Side-chain swaps in a minibinder against an ACT domain-containing protein

The target is an ACT domain-containing protein from Eubacteriales.

Target sequence: MTKKCISLKLLPEIYGVVRLDPHVSIPEWATKDGFYSITKTSDELSIVCLQHQIPPTVVCEKDWQILKVLGPLDFSLVGILASLSTPLALNGISIFAISTYDTDYILVKHKDVSAAIKTLSNEGYTFIH

Starting binder: SKEERYRELEQEFGEKKYELSERLKKKGLGQIARPYLKAIQKFLYEQTKEGLRKAKKQVRKMKKVFPDEKKLLDELERLLDEMEKLQ

Backbone model:
């Protein structure tokens, strides 16, 4: 599809991804500033937040940037995440995806950001700024 | 080409829609704007002339609800008109 009518924005900050035990209280640093995403399951407490807020003693997956899908997106829209993630996968770009009520956030490693933007632009996605 | 021009219009539309969304959020009007912005995106995703007409109808409704944003909303409508001509 050459016309997607979907816009994305690269968020400028660097994010980390942390796994904590599922029974641990949400740390203060996780919600201090900026974008964060917190998912609790019976198996884990998963946290995405600004990398510089994460204490150095906490093991985390480092150096992520966020490609934000500009919304709000209606729930009836089909295939948005698949259409974003598939070309990235075909080009060997690892992602971490977060879906919210209004939209999706695609995390890519900082080193892959240029390739991710190029890949998605070639698929017909629009990047703002 | 028509495809290149359409792509340019899509880029400009996306930028101005984002600007509108940010302005309305800063004015505390984000929740009121949300259903209109959602509908516009939904109708654009149809990728049809009828979708463009439905998106334009939403932009016109927004002009009545957000009169202080008339300049941006006029530009969004103009861009949809141009996109419709190329579809």
């Amino acid at each position: 599809m050459t016309k997607k009518c979907i816009s994305l924005k690269l968020l400028p900050e660097i994010y980390g991804v942390v796994r904590l035990d599922p029974h641990v209280s949400i740390p203060e640093w996780a919600t201090k500033d900026g974008f964060y995403s917190i998912t609790k399951t019976s198996d884990e407490l998963s946290i995405v937040c600004l990398q510089h807020q994460i204490p150095p003693t906490v093991v985390c997956e480092k150096d992520w940037q966020i490609l934000k899908v500009l919304g709000p997106l209606d729930f009836s829209l089909v295939g948005i995440l698949a259409s974003l993630s598939t070309p990235l996968a075909l080009n060997g770009i690892s992602i971490f995806a977060i879906s919210t009520y209004d939209t999706d956030y695609i995390l890519v490693k900082h080193k892959d950001v240029s390739a991710a933007i190029k890949t998605l632009s070639n698929e017909g996605y629009t990047f703002i700024h | 080409s028509k495809e290149e021009r359409y792509r340019e219009l899509e880029q400009e539309f996306g930028e101005k829609k984002y600007e509108l969304s940010e302005r309305l959020k800063k004015k505390g009007l984000g929740q009121i704007a949300r259903p209109y912005l959602k509908a516009i995106q939904k109708f654009l995703y149809e990728q049809t002339k009828e979708g463009l007409r439905k998106a334009k109808k939403q932009v016109r409704k927004m002009k009545k609800v957000f009169p202080d944003e008339k300049k941006l909303l006029d530009e969004l409508e103009r861009l949809l008109d141009e996109m419709e001509k190329l579809q």

All structures and outcomes here are computed rather than measured, so read any effect on binding as a prediction.

Round 1 makes the binder swaps R7Q, E10K and Q47G, and the design ranks far better than the start. On helix 1, E10 only grazes the target, whereas K10 hydrogen bonds to the backbone of target T2, K4 and G124 and lies against C5 and T126. Binder Q7 trades the arginine's bonds to target G124, Y125 and T126 for contact with M1, and the loop glycine gives up a bond to target K3. A lysine amine suits backbone carbonyls, but no swap can be credited alone. All three carry forward into the reference, the best design so far.

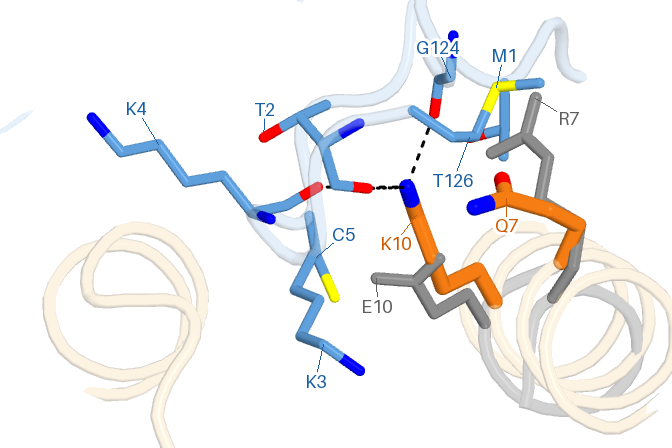
E10K and R7Q near target M1, T2, K4 and G124, with old side chains gray, new ones orange and target residues blue. The close-ups each come from a single predicted structure, whose polar contacts are dashed; some don't hold up in repeat predictions, and the text doesn't count them.

Round 2 pairs K10E with Y45M and ranks far worse. The model cannot place this binder reliably. In the reference, Y45 on helix 2 rests against target K4, I6, L77 and I80 and bonds to the V78 backbone. Losing that ring, the lysine's hydrogen bonds, or both could be responsible.

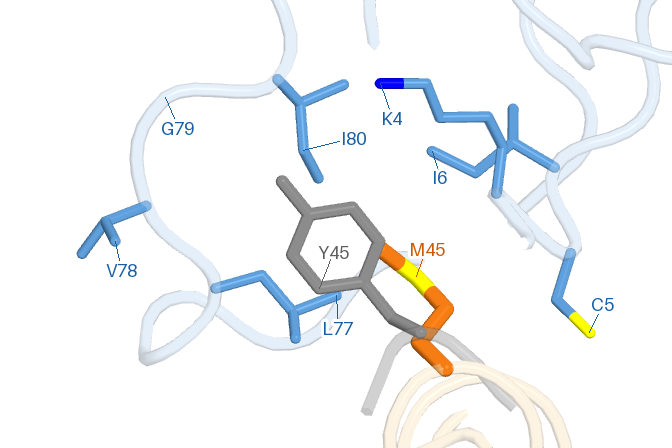
Y45M with target K4, I6, L77, V78 and I80.

In round 3, I32K on helix 2 is predicted to be beneficial and joins the reference. Neither side chain makes lasting contact with the target, although binder Q7 shifts from touching target M1 to bonding with the T2 backbone. Lysine may suit an exposed site better, but the contacts do not clearly explain the gain.

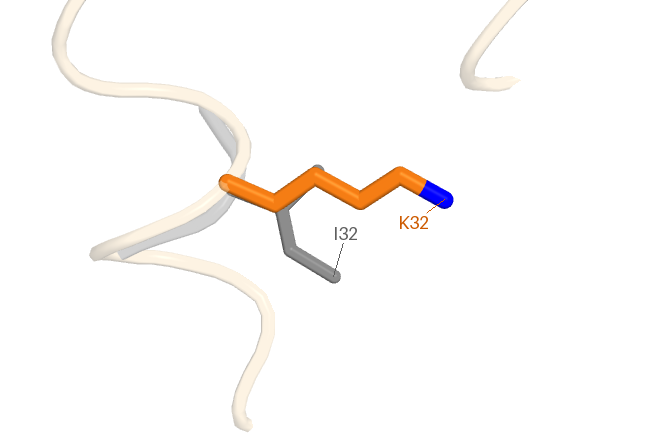
I32K, with no target residue near enough to draw.

Round 4 combines Q7F, R34M and L44K, which is computed to be strongly unfavorable. No dependable complex emerges, so only the old contacts offer clues. Phenylalanine lacks the amide available to bond with target T2, methionine cannot keep the arginine's salt bridge to target D102, and lysine puts a charge where leucine covers target C5.

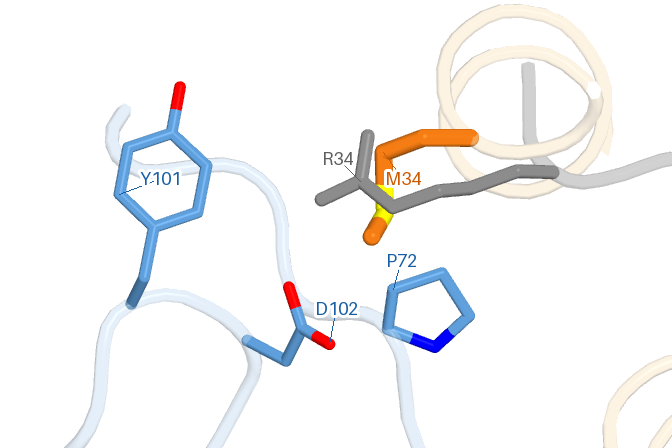
R34M beside target P72, Y101 and D102.

Round 5 tries G47N in the loop after helix 2, and it ranks worse. Unlike glycine, asparagine settles against target K3 and bonds to its backbone, while binder E3 gains a salt bridge there. However, binder Y6, Q7 and L44 lose interactions with target K3, T2 and C5, respectively. Glycine may let the surrounding residues seat more easily.

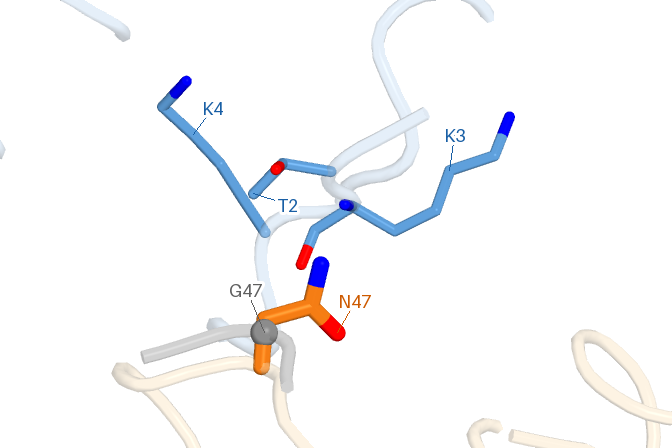
G47N near target T2, K3 and K4.

Y6H and K42V, in round 6, are predicted to be severely damaging. On helix 1, tyrosine leans on target K3, while histidine only brushes M1 and T2. On helix 2, valine keeps the lysine's contacts with target D74 and L77 but removes a positive charge beside that aspartate. Either change could matter.

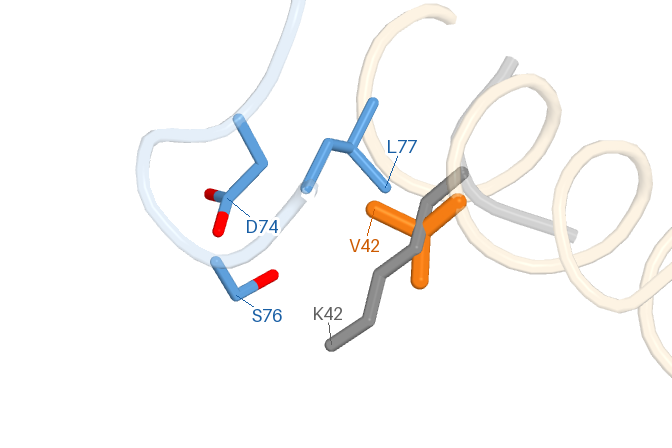
K42V with target D74, S76 and L77.

Round 7 makes the single swap L44F, computed to be unfavorable. Phenylalanine still touches target C5, but the main-chain hydrogen bond between the two positions disappears. Binder Q7, K10 and Y45 also lose interactions with target T2, C5 and K4, respectively, suggesting that the ring is too bulky for this spot.

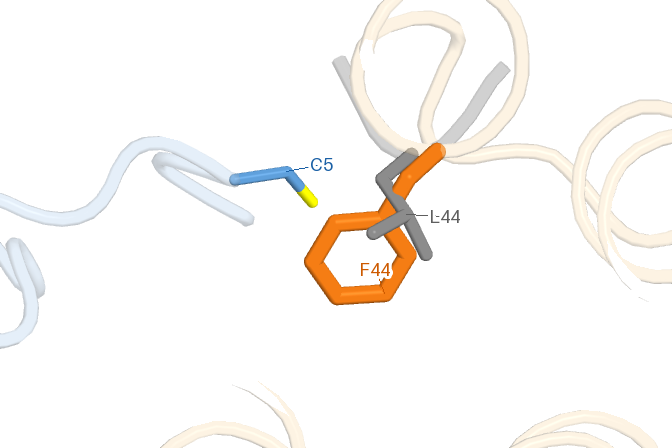
L44F next to target C5.

With R34E and K38F on helix 2, round 8 ranks far worse and yields no trustworthy binding geometry. In the reference, these positions form salt bridges with target D102 and D74, and both touch P72. Reversing one charge and removing the other probably spoils the match to this acidic patch.

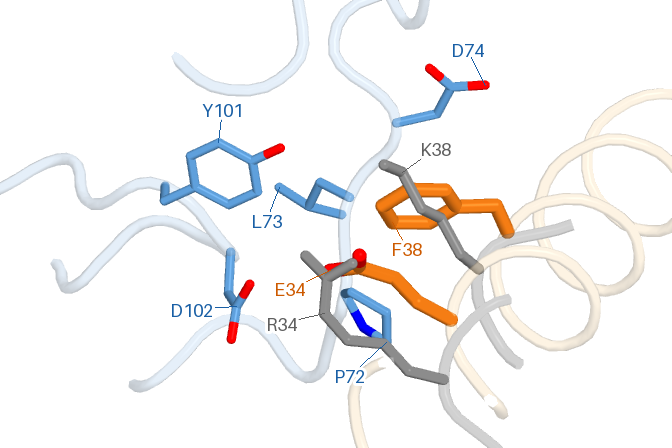
K38F and R34E with target P72, D74 and D102.

Round 9 brings Y6F and Q41E, a pair predicted to be deleterious. Phenylalanine retains little of the tyrosine's contact with target K3. On helix 2, Q41 bonds to the backbone of target C5 and touches L73, whereas E41 merely rests on target G71. Glutamate cannot donate a hydrogen bond as the amide can, which may account for part of the loss.

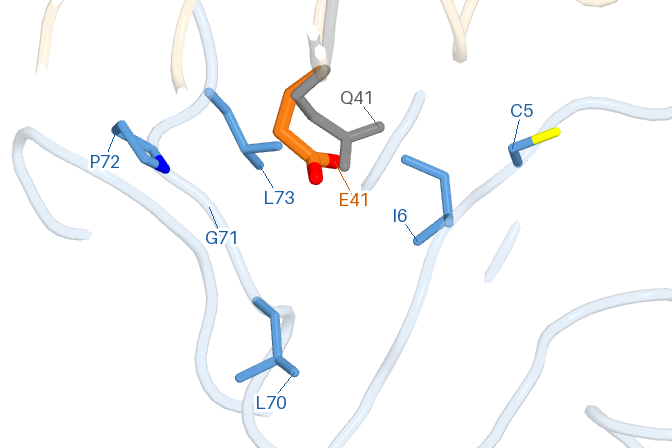
Q41E among target C5, G71 and L73.

In round 10, K38N alone ranks worse. Asparagine still meets target P72 and D74, but loses the lysine's contact with L73 and its salt bridge to D74. The likely lesson is that this position benefits from length and positive charge.

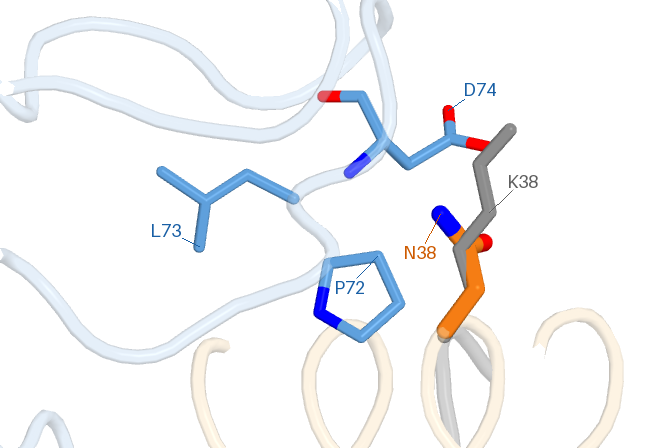
K38N facing target P72, L73 and D74.

Round 11 introduces Y18L, L37V and Y45L, and is predicted to be highly deleterious. The binder's placement becomes uncertain. In the reference, Y18 on helix 1 spans target K9, L70 and I128, binder Y45 covers the patch around target I6 and L77, and binder L37 hardly reaches target P72. Removing two broad aromatic surfaces is a plausible cause.

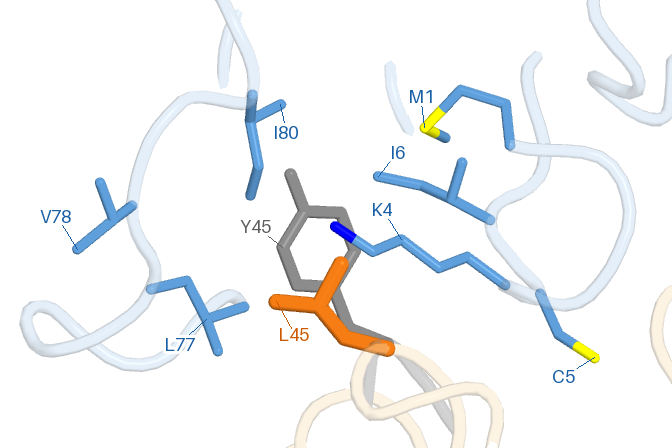
Y45L laid onto the earlier design's pose, with target K4, I6, L77 and I80.

Round 12 tests L37I, which is predicted to be neutral, so the reference keeps leucine. Isoleucine sits more firmly against target P72, while binder Q87 loses contact with target K3. Closer packing at this helix 2 position seems to bring little by itself.

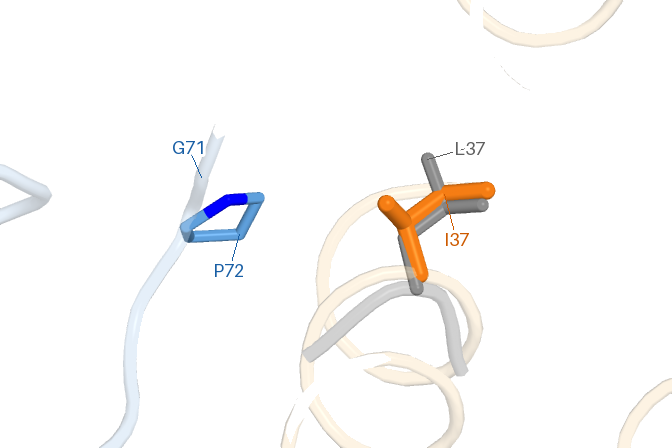
L37I beside target G71 and P72.

R34T, K42R and E46M make up round 13, computed to be very unfavorable. There is no reliable model of the new contacts. Threonine cannot reproduce the salt bridge to target D102, arginine changes the shape presented to target D74 and L77, and methionine removes a loop charge near target K4. Their effects cannot be separated.

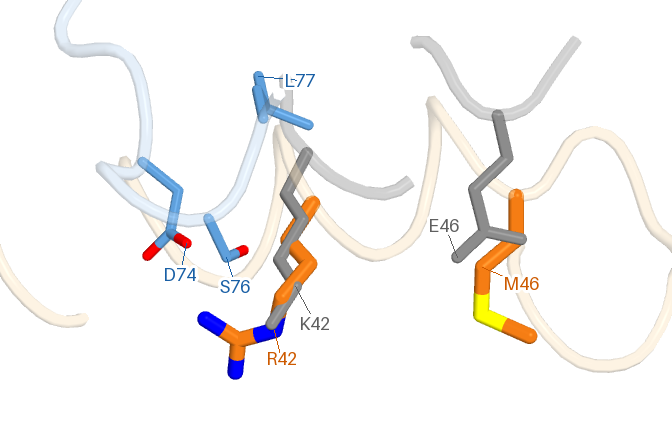
K42R and E46M, with target D74, S76 and L77.

Round 14 combines R34Y, Y45M and E46A and ranks far worse. Binder Y34 keeps contact with target P72, but a hydrogen bond replaces the salt bridge to D102. Binder M45 reaches target C5, I6 and L77 while losing K4, I80 and the V78 bond. Position 46 goes from marginal contact to none that persists. Weaker charge pairing and reduced nonpolar coverage may both contribute.

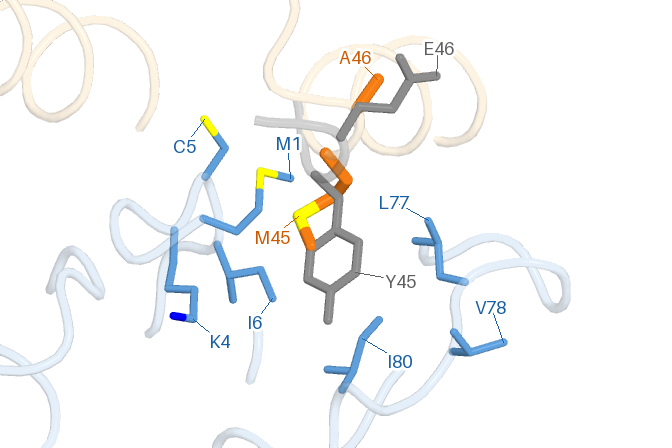
Y45M and E46A with target K4, C5, I6, L77 and I80.

In round 15, Q7R, K38R and Y45S are predicted to be damaging. Binder R7 bonds to the backbone of target S121 instead of T2. Binder R38 stays against target P72, L73 and D74, but without the salt bridge. Of the tyrosine's target partners, serine keeps only L77, so lost packing is one likely cost.

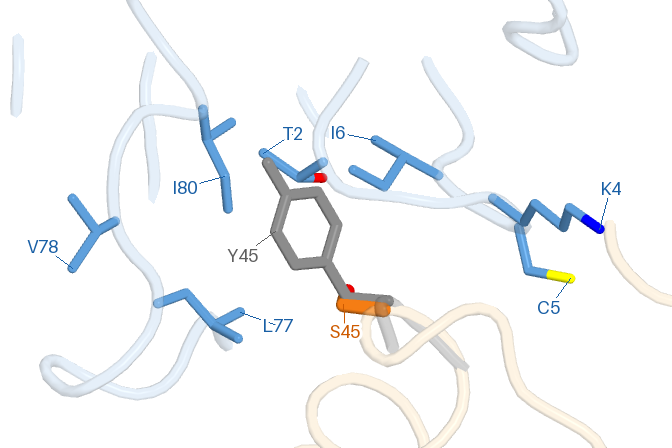
Y45S near target K4, I6, L77 and I80.

Round 16 pairs K38R with L44V, is predicted to be advantageous, and becomes the reference. Here arginine preserves the salt bridge to target D74 and the contact with P72, though not L73. Valine still touches target C5 without the leucine's main-chain bond, and binder Y45 loses its bond to target V78. Meanwhile binder Q7, F13 and L37 gain contacts with target M1, C5 and P72, respectively. The smaller valine may let the helices settle around target C5, but neither swap is tested alone.

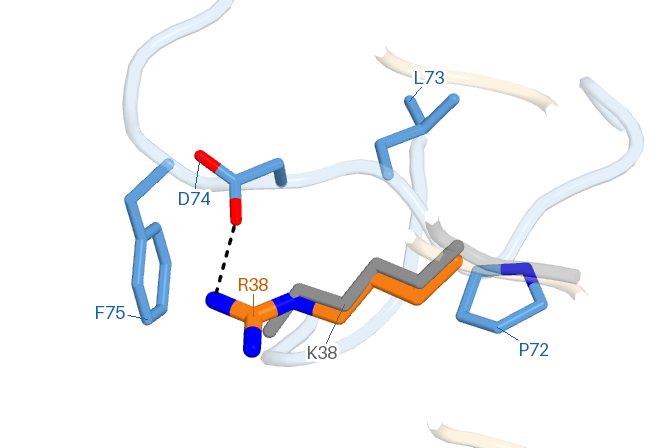
K38R with target P72, L73, D74 and F75.

The round 16 design is the best overall and ranks far better than the start, with a confidently predicted interface. It carries R7Q, E10K, I32K, K38R, L44V and Q47G.

Final binder: SKEERYQELKQEFGEKKYELSERLKKKGLGQKARPYLRAIQKFVYEGTKEGLRKAKKQVRKMKKVFPDEKKLLDELERLLDEMEKLQ

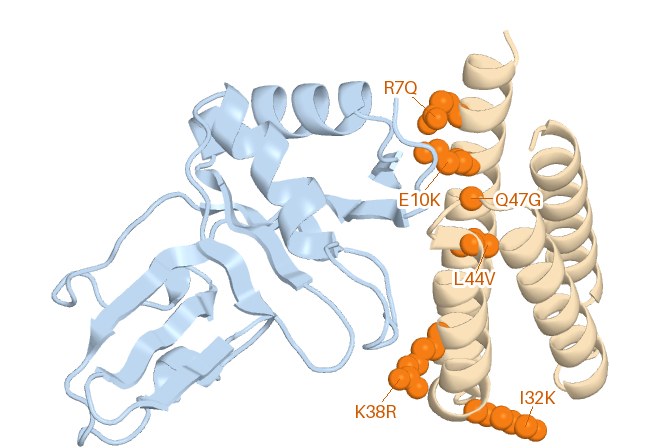
The whole final complex, with the target pale blue, the binder pale orange and side chains that differ from the start as orange spheres.

The predictions favor a binder that offers hydrogen bonds to the target's N-terminal backbone, here through Q7, K10 and Q41. They favor keeping the binder's tyrosines: Y6 against target K3, Y18 across target K9, L70 and I128, and Y45 over target I6, L77 and I80, where the bond to V78 appears dispensable. Long, positive side chains at binder positions 34 and 38 suit target D102 and D74, with binder K42 alongside. A modest aliphatic residue at 44 fits target C5, while glycine at 47 and lysine at 32 are preferred despite little or no direct contact.

The predictions disfavor phenylalanine at binder position 44 and asparagine at 38 or 47, each tested alone. Designs that replace R34 or an interface tyrosine, or put glutamate at 10 or 41, also rank worse, though that evidence comes only from combined swaps.